# Designing a minibinder against an XRE-family helix-turn-helix domain

The target was the XRE-family helix-turn-helix domain of a DNA-binding transcriptional regulator from Eubacteriales. Its binding site was a largely hydrophobic surface of helices and adjoining loops, interspersed with polar and charged side chains.

Target sequence: MSLKSAFSTQILHARSERRLTQAQVAEAVCISVRWYQKIEKGIALPSSEILLRLILFLQLDVEVFREEVGLRVPVHGGQRDPRTL

Starting binder, 94 residues: SIRELVREIERRPAFREVPAVLKRRMRRRARRMVRQFTRAGFSPEVIILLVDLYIRMFNELLANHNVSESQLEAVAAEIDEDEDEEYEDEEDDQ

In silico complex, binder last:
């Protein structure tokens, strides 16, 4: 299982939950739809700035990646802010 | 501090796996990310997680595309495109 696939899967899942189109997400983070599609498929790497915008806009749960990265996650009860895992 | 976080990131396996020709550039990118995420209010632990995630994704892309050694220099140039200064931090932290 690659970490890239886990990130791409979370992006797809978060977009679907919010009922957003790929075009709407691409516009929100200021990239082309084609570039966003590559990121969502896991075949392109976003810049650090686009990565930040995606995490904040889609409210990605970075906790999902701790097991893949090997970091333990303190549970803070009810927090969903990606800035405070 | 930004320097401490970058050093912590450099000790992790993801960074150690970065090709040698790209390590200097990836360190600069990591420092930029640490600065950006710090300004965005992320905790040190989360910052390390996010940058480590970025580096791991980068390494996987290189492997999946069978990037040759000669192509690594082109990739390095692309990493540096939005970097032309890594400079001002030393004036305040020294």
């Amino acid at each position: 299982m690659s970490l890239k696939s886990a990130f791409s899967t979370q992006i797809l899942h978060a977009r679907s939950e919010r009922r957003l189109t790929q075009a709407q997400v691409a516009e929100a983070v200021c990239i082309s739809v084609r570039w966003y599609q590559k990121i969502e498929k896991g075949i392109a790497l976003p810049s650090s700035e686009i990565l930040l915008r995606l995490i904040l806009f889609l409210q990605l749960d970075v906790e999902v990646f701790r097991e893949e990265v090997g970091l333990r996650v303190p549970v803070h009860g009810g927090q969903r802010d990606p800035r405070t895992l | 501090s930004i320097r401490e976080l970058v050093r912590e990131i450099e000790r992790r396996p993801a960074f150690r796996e970065v090709p040698a020709v790209l390590k200097r550039r990836m360190r600069r990118r990591a420092r930029r990310m640490v600065r950006q995420f710090t300004r965005a209010g992320f905790s040190p632990e989360v910052i390390i997680l996010l940058v480590d995630l970025y580096i791991r994704m980068f390494n996987e892309l290189l492997a999946n595309h069978n990037v040759s050694e000669s192509q690594l220099e082109a990739v390095a140039a692309e990493i540096d495109e939005d970097e032309d200064e890594e400079y001002e931090d030393e004036e305040d932290d020294q």

All structures and outcomes here were computed by a predictive model, and real binding may differ. Each variant was made from the best design so far, the incumbent, and compared with it. Mutations were carried forward only when their variant became the incumbent.

## The contact faces of binder helices 3 and 4

M33L changed a methionine in binder helix 3 that rested against target Ser48. The variant scored below the starting design. It could not be placed reliably on the target, so any explanation was tentative, but branched leucine may have fitted poorly where flexible methionine could adapt.

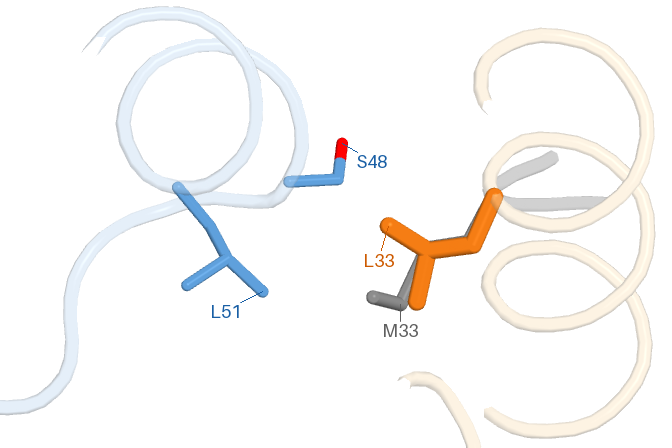
M33L beside target Ser48 and Leu51, with the old side chain in gray, the new one in orange and target residues in blue. Each close-up shows one of several predicted models, with close polar atoms joined by dashes; some don't hold up in repeat predictions, and the text doesn't count them.

In helix 4, L49N replaced a leucine lying against target Val62, Phe65, Arg66 and Val69. The mutation was predicted to diminish binding. No dependable arrangement of the complex emerged, possibly because a polar amide was a poor partner for this mostly greasy patch.

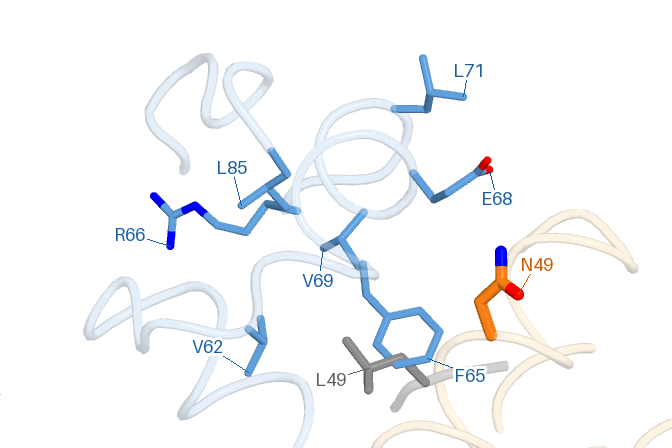
L49N with target residues including Val62, Phe65, Arg66 and Val69.

F37H and R56E came together. Binder Phe37, in helix 3, touched target Leu52, while Arg56, in helix 4, touched target Leu3 and hydrogen-bonded to the backbone of Glu68. The pair was predicted to bind worse. The binder's placement became uncertain, and the cost could have come from the more polar ring, the charge reversal or both.

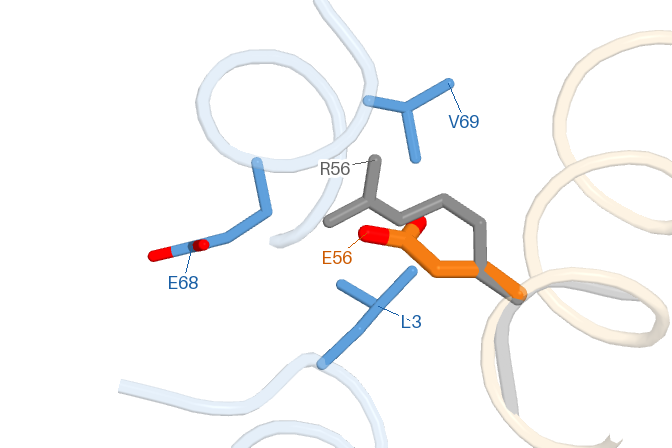
R56E, laid onto the earlier design's pose, near target Leu3, Glu68 and Val69.

R12V altered a binder loop residue that only grazed target Val69, Gly70 and Leu71. Predicted binding was essentially unchanged. Valine found no lasting partner, and binder Glu60 lost its contact with target Ser2, suggesting that neither interaction contributed much.

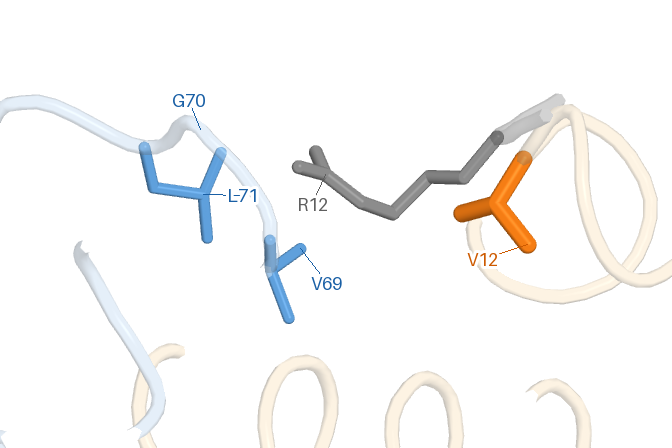
R12V near target Val69, Gly70 and Leu71.

L49D put aspartate in place of the helix 4 leucine that met target Val62, Phe65, Arg66 and Val69. This variant scored below the incumbent, still the starting design. As with asparagine, there was no trustworthy bound structure. Stripping water from a polar group probably cost too much here, even with the target's positive Arg66 nearby.

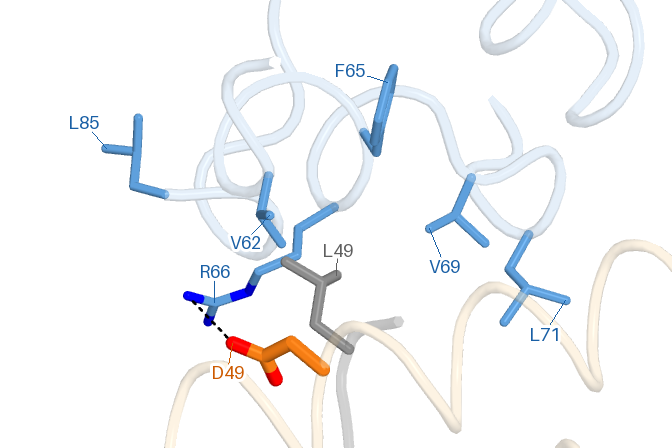
L49D with target residues including Val62, Phe65, Arg66 and Val69.

Q36T shortened a helix 3 glutamine that hydrogen-bonded to target Ser48. It was predicted to boost binding, and the variant became the incumbent. Threonine kept the hydrogen bond and also packed against the serine. The binder shifted, bringing its Phe37 onto target Leu51 and taking its Leu49 off target Val62. A compact polar side chain may have let helix 3 sit more snugly.

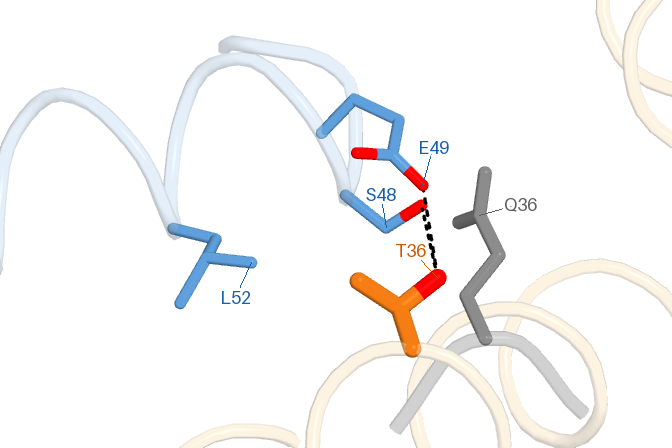
Q36T beside target Ser48, Glu49 and Leu52.

L53V trimmed a helix 4 leucine nestled among target Leu3, Phe65 and Val69. The variant scored about level with the incumbent and was not kept. Valine no longer reached Val69 but still met Leu3 and Phe65, which apparently sufficed.

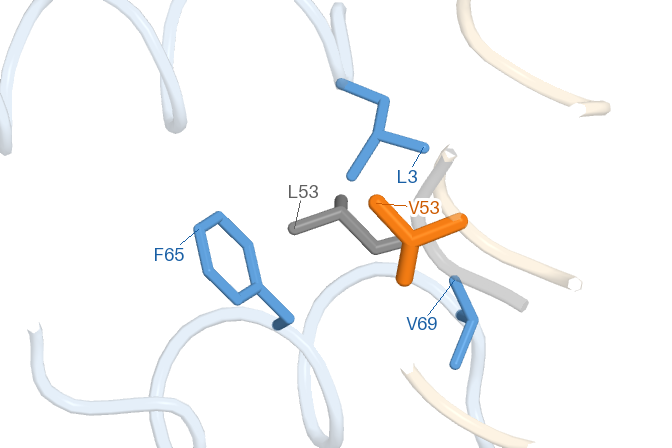
L53V among target Leu3, Phe65 and Val69.

## The polar rim

Farther along helix 4, N64E replaced an asparagine that just brushed target Lys4. Predicted to bind better, this variant took over as incumbent. Glutamate lay against the lysine and formed a salt bridge with it, so its extra reach and negative charge were the likely advantages. Binder Glu60 also gained packing against Lys4, although binder Thr36 lost its hydrogen bond to target Ser48.

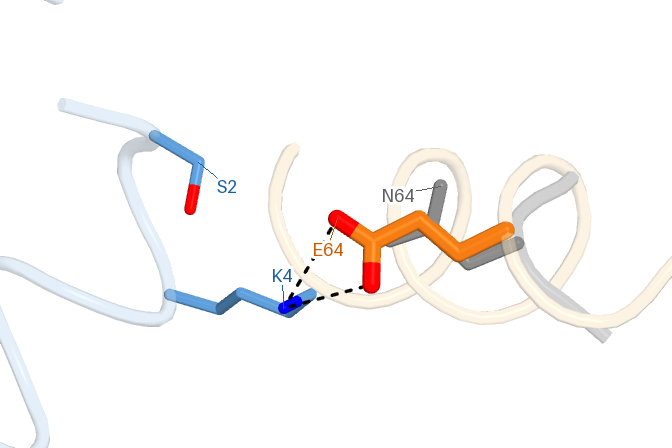
N64E near target Ser2 and Lys4.

E78D shortened a helix 5 glutamate that leaned on target Trp35 and formed a salt bridge with Lys38. It made no appreciable difference to predicted binding. Aspartate held neither contact, which suggested that these interactions were dispensable. Salt bridges often yield little when water competes for both charges.

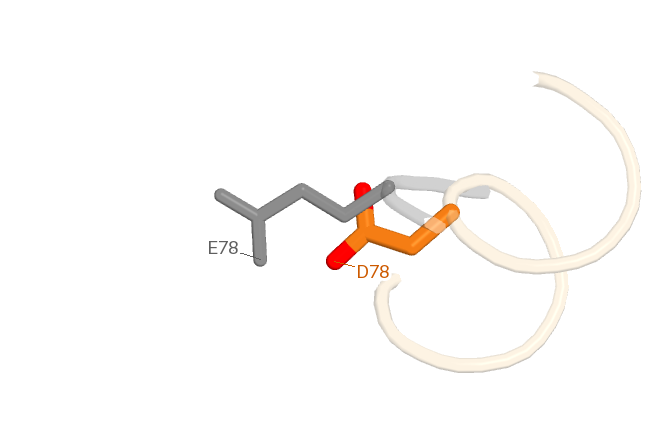
E78D, with the old binder laid onto the new pose and no target residue near enough to draw.

In helix 3, R29V removed an arginine that by then rested on target Ser47. The result was roughly a tie. Valine had no persistent contact with the target, so the arginine had probably added little.

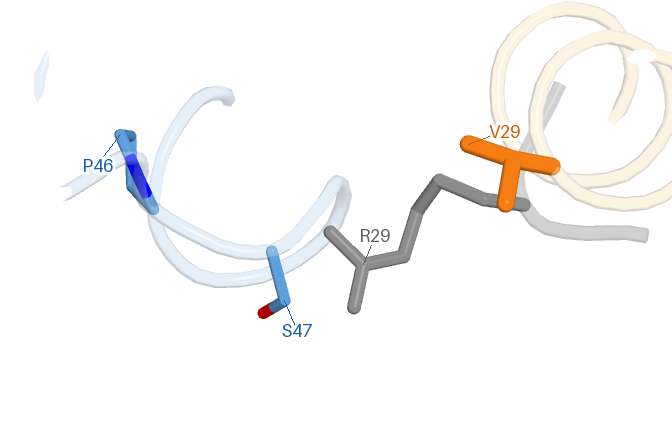
R29V near target Pro46 and Ser47.

One helical turn away, R32K exchanged an arginine that skimmed target Ser48 for lysine. Predicted binding held steady, and the incumbent stayed. Lysine made the same glancing contact, while binder Glu45 picked up target Leu85. Either long, positive side chain seemed acceptable here.

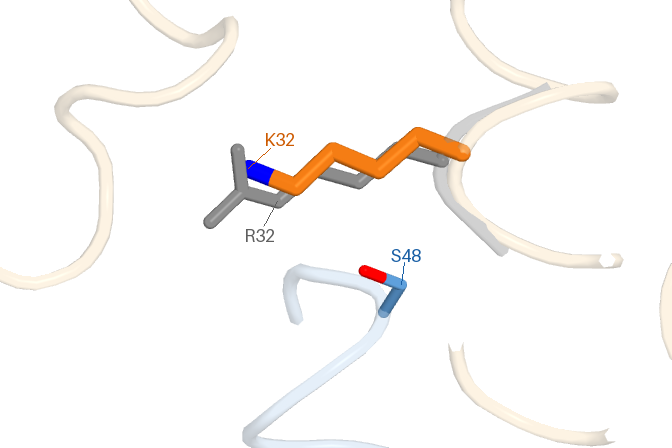
R32K beside target Ser48.

E64K and E78Q changed two binder glutamates, the first paired with target Lys4 and the second touching target Trp35 and Lys38. Together they were predicted to diminish binding. Both salt bridges disappeared: binder Lys64 only grazed target Ile43, and Gln78 had no stable partner. Since E78D had shed its contacts without evident cost, placing a positive charge near Lys4 was the likelier cause, though E64K was not tested alone.

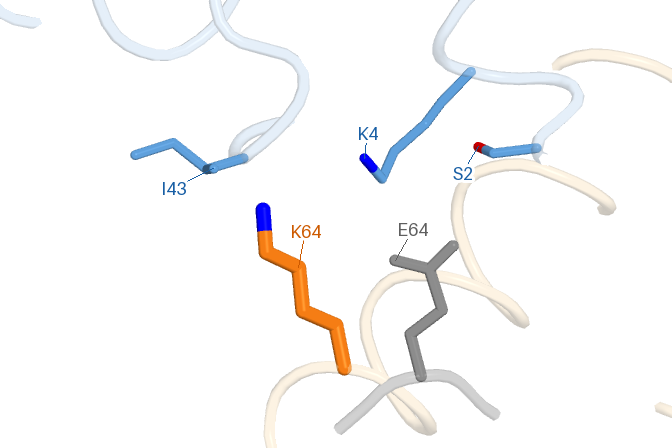
E64K near target Ser2, Lys4 and Ile43.

## The hydrophobic center and its borders

V46T and L61I lay toward opposite ends of helix 4. Binder Val46 made faint contact with target Val62 and Glu63, and binder Leu61 sat against target Lys4, Ile43 and Leu45. The variant scored far above the incumbent and replaced it.

Thr46 lightly touched target Pro82 and Leu85, while Ile61 kept the leucine's partners. Elsewhere, binder Ile79 gained a backbone-to-backbone hydrogen bond with target Leu45, binder Glu81 met target Trp35, and binder Phe42 met target Pro82. Binder Phe58 lost its contact with Leu45. Better seating of the segment after helix 4 may have contributed, but the gain could not be assigned to either mutation.

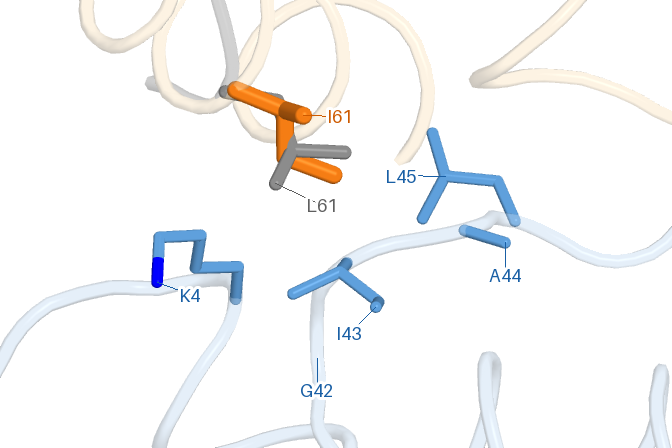
L61I with target Lys4 and the loop from Gly42 to Leu45.

L50I moved the branch point of a helix 4 side chain that touched target Ile55 and Val62. The variant was predicted to bind better and became the incumbent. Isoleucine retained only Val62. Binder Met33 gained a backbone hydrogen bond to target Ser48 and binder Leu49 reached target Glu63, while binder Phe42 left target Pro82. The benefit may therefore have come from how the surrounding residues settled.

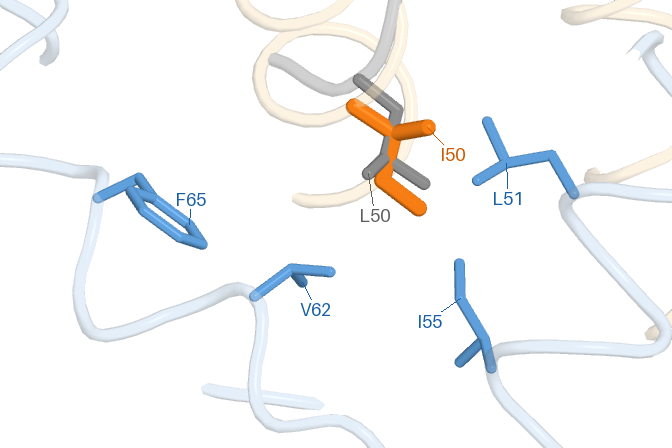
L50I among target Leu51, Ile55, Val62 and Phe65.

E10Q was combined with L53A. Binder Glu10, in helix 1, had no regular target partner, whereas Leu53 met target Leu3, Phe65 and Val69. This combination scored far below the incumbent. Gln10 remained unengaged, and Ala53 reached only Phe65. Some contacts formed elsewhere, but the binder lost the Met33 hydrogen bond and its packing against target Glu63 and Ile43. A hydrophobic gap left by alanine was the most plausible explanation.

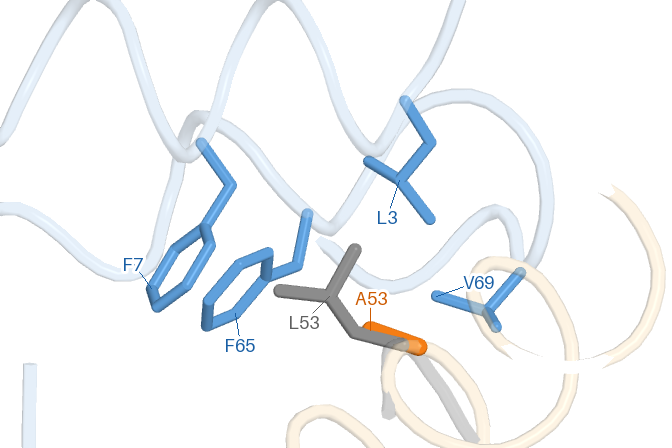
L53A, from the variant with E10Q, among target Leu3, Phe7, Phe65 and Val69.

L53A was also paired with E91D, changing the same leucine against target Leu3, Phe65 and Val69 along with a helix 6 glutamate that had no consistent contact. The variant was predicted to bind far worse. Ala53 again touched only Phe65, and Asp91 stayed unengaged. The binder shifted, gaining contacts with target Ile55 and Phe65 but losing others with Ser48 and Glu63. The mutation shared by both variants was the likely cause: valine had apparently been large enough for this space, and alanine had not.

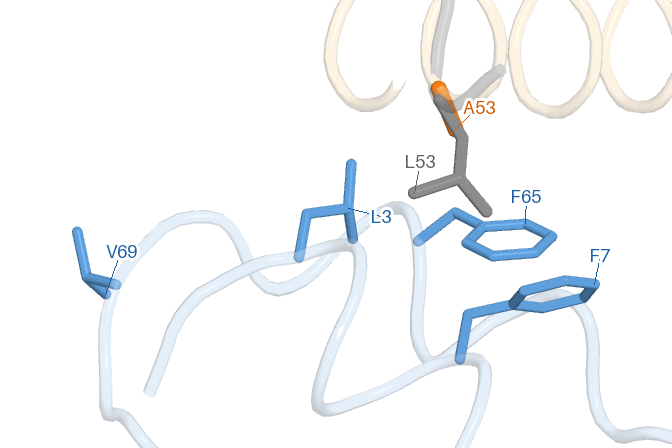
L53A, from the variant with E91D, among target Leu3, Phe7, Phe65 and Val69.

F37L replaced the helix 3 ring that spanned target Leu51, Leu52 and Ile55. The mutation was predicted to diminish binding sharply. Leucine touched only Leu52, and the binder moved. Despite new packing elsewhere, binder Arg32 and Thr36 came away from target Ser48, and the Met33 hydrogen bond was lost. Hydrophobicity alone seemed insufficient without the ring's breadth.

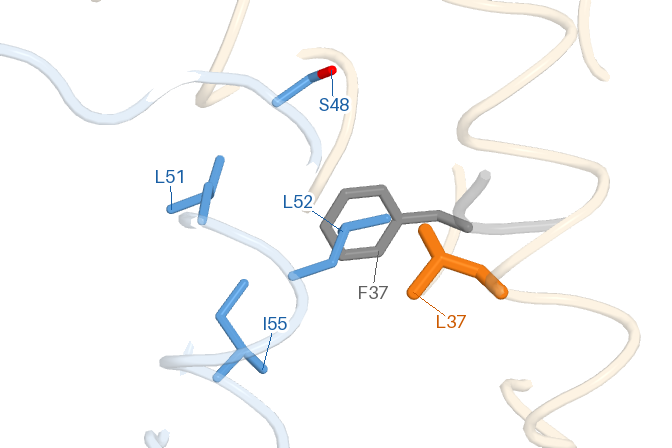
F37L beside target Ser48, Leu51, Leu52 and Ile55.

## The interface as a whole

The best design carried Q36T, V46T, L50I, L61I and N64E. It scored far above the start, and its interface was predicted with confidence. In this final model, binder Thr46 hydrogen-bonded to target Glu63, and binder Arg39 formed a salt bridge with target Glu49.

Final sequence: SIRELVREIERRPAFREVPAVLKRRMRRRARRMVRTFTRAGFSPETIILIVDLYIRMFNEILAEHNVSESQLEAVAAEIDEDEDEEYEDEEDDQ

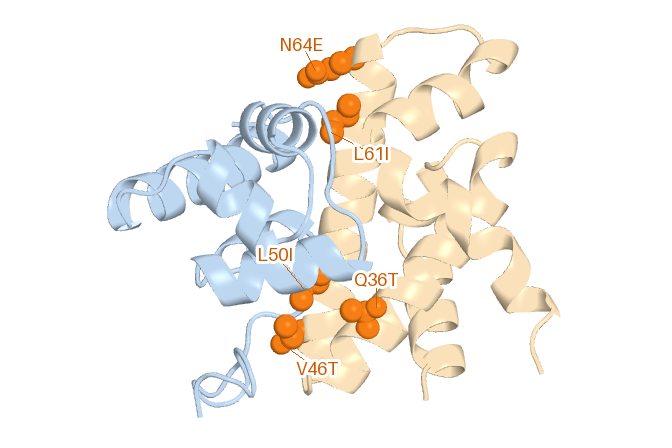
The final complex, with the target in pale blue, the binder in pale orange and side chains that differ from the start as orange spheres.

The predictions favored a well-filled hydrophobic center on binder helices 3 and 4. That meant phenylalanine at position 37 across target Leu51, Leu52 and Ile55, leucine at 49 and isoleucine at 50 by target Val62, and leucine or valine at 53 against target Leu3 and Phe65. Around it, they favored methionine at 33 and threonine at 36 beside target Ser48, and glutamate at 64 facing target Lys4. Threonine at 46 and isoleucine at 61 were favored as a pair.

Binder positions 12, 29, 32 and 78 tolerated the single mutations tried. The predictions argued against polar side chains at 49 and leucine at 33 or 37. From paired mutations only, they also disfavored alanine at 53, lysine at 64, and histidine at 37 together with glutamate at 56.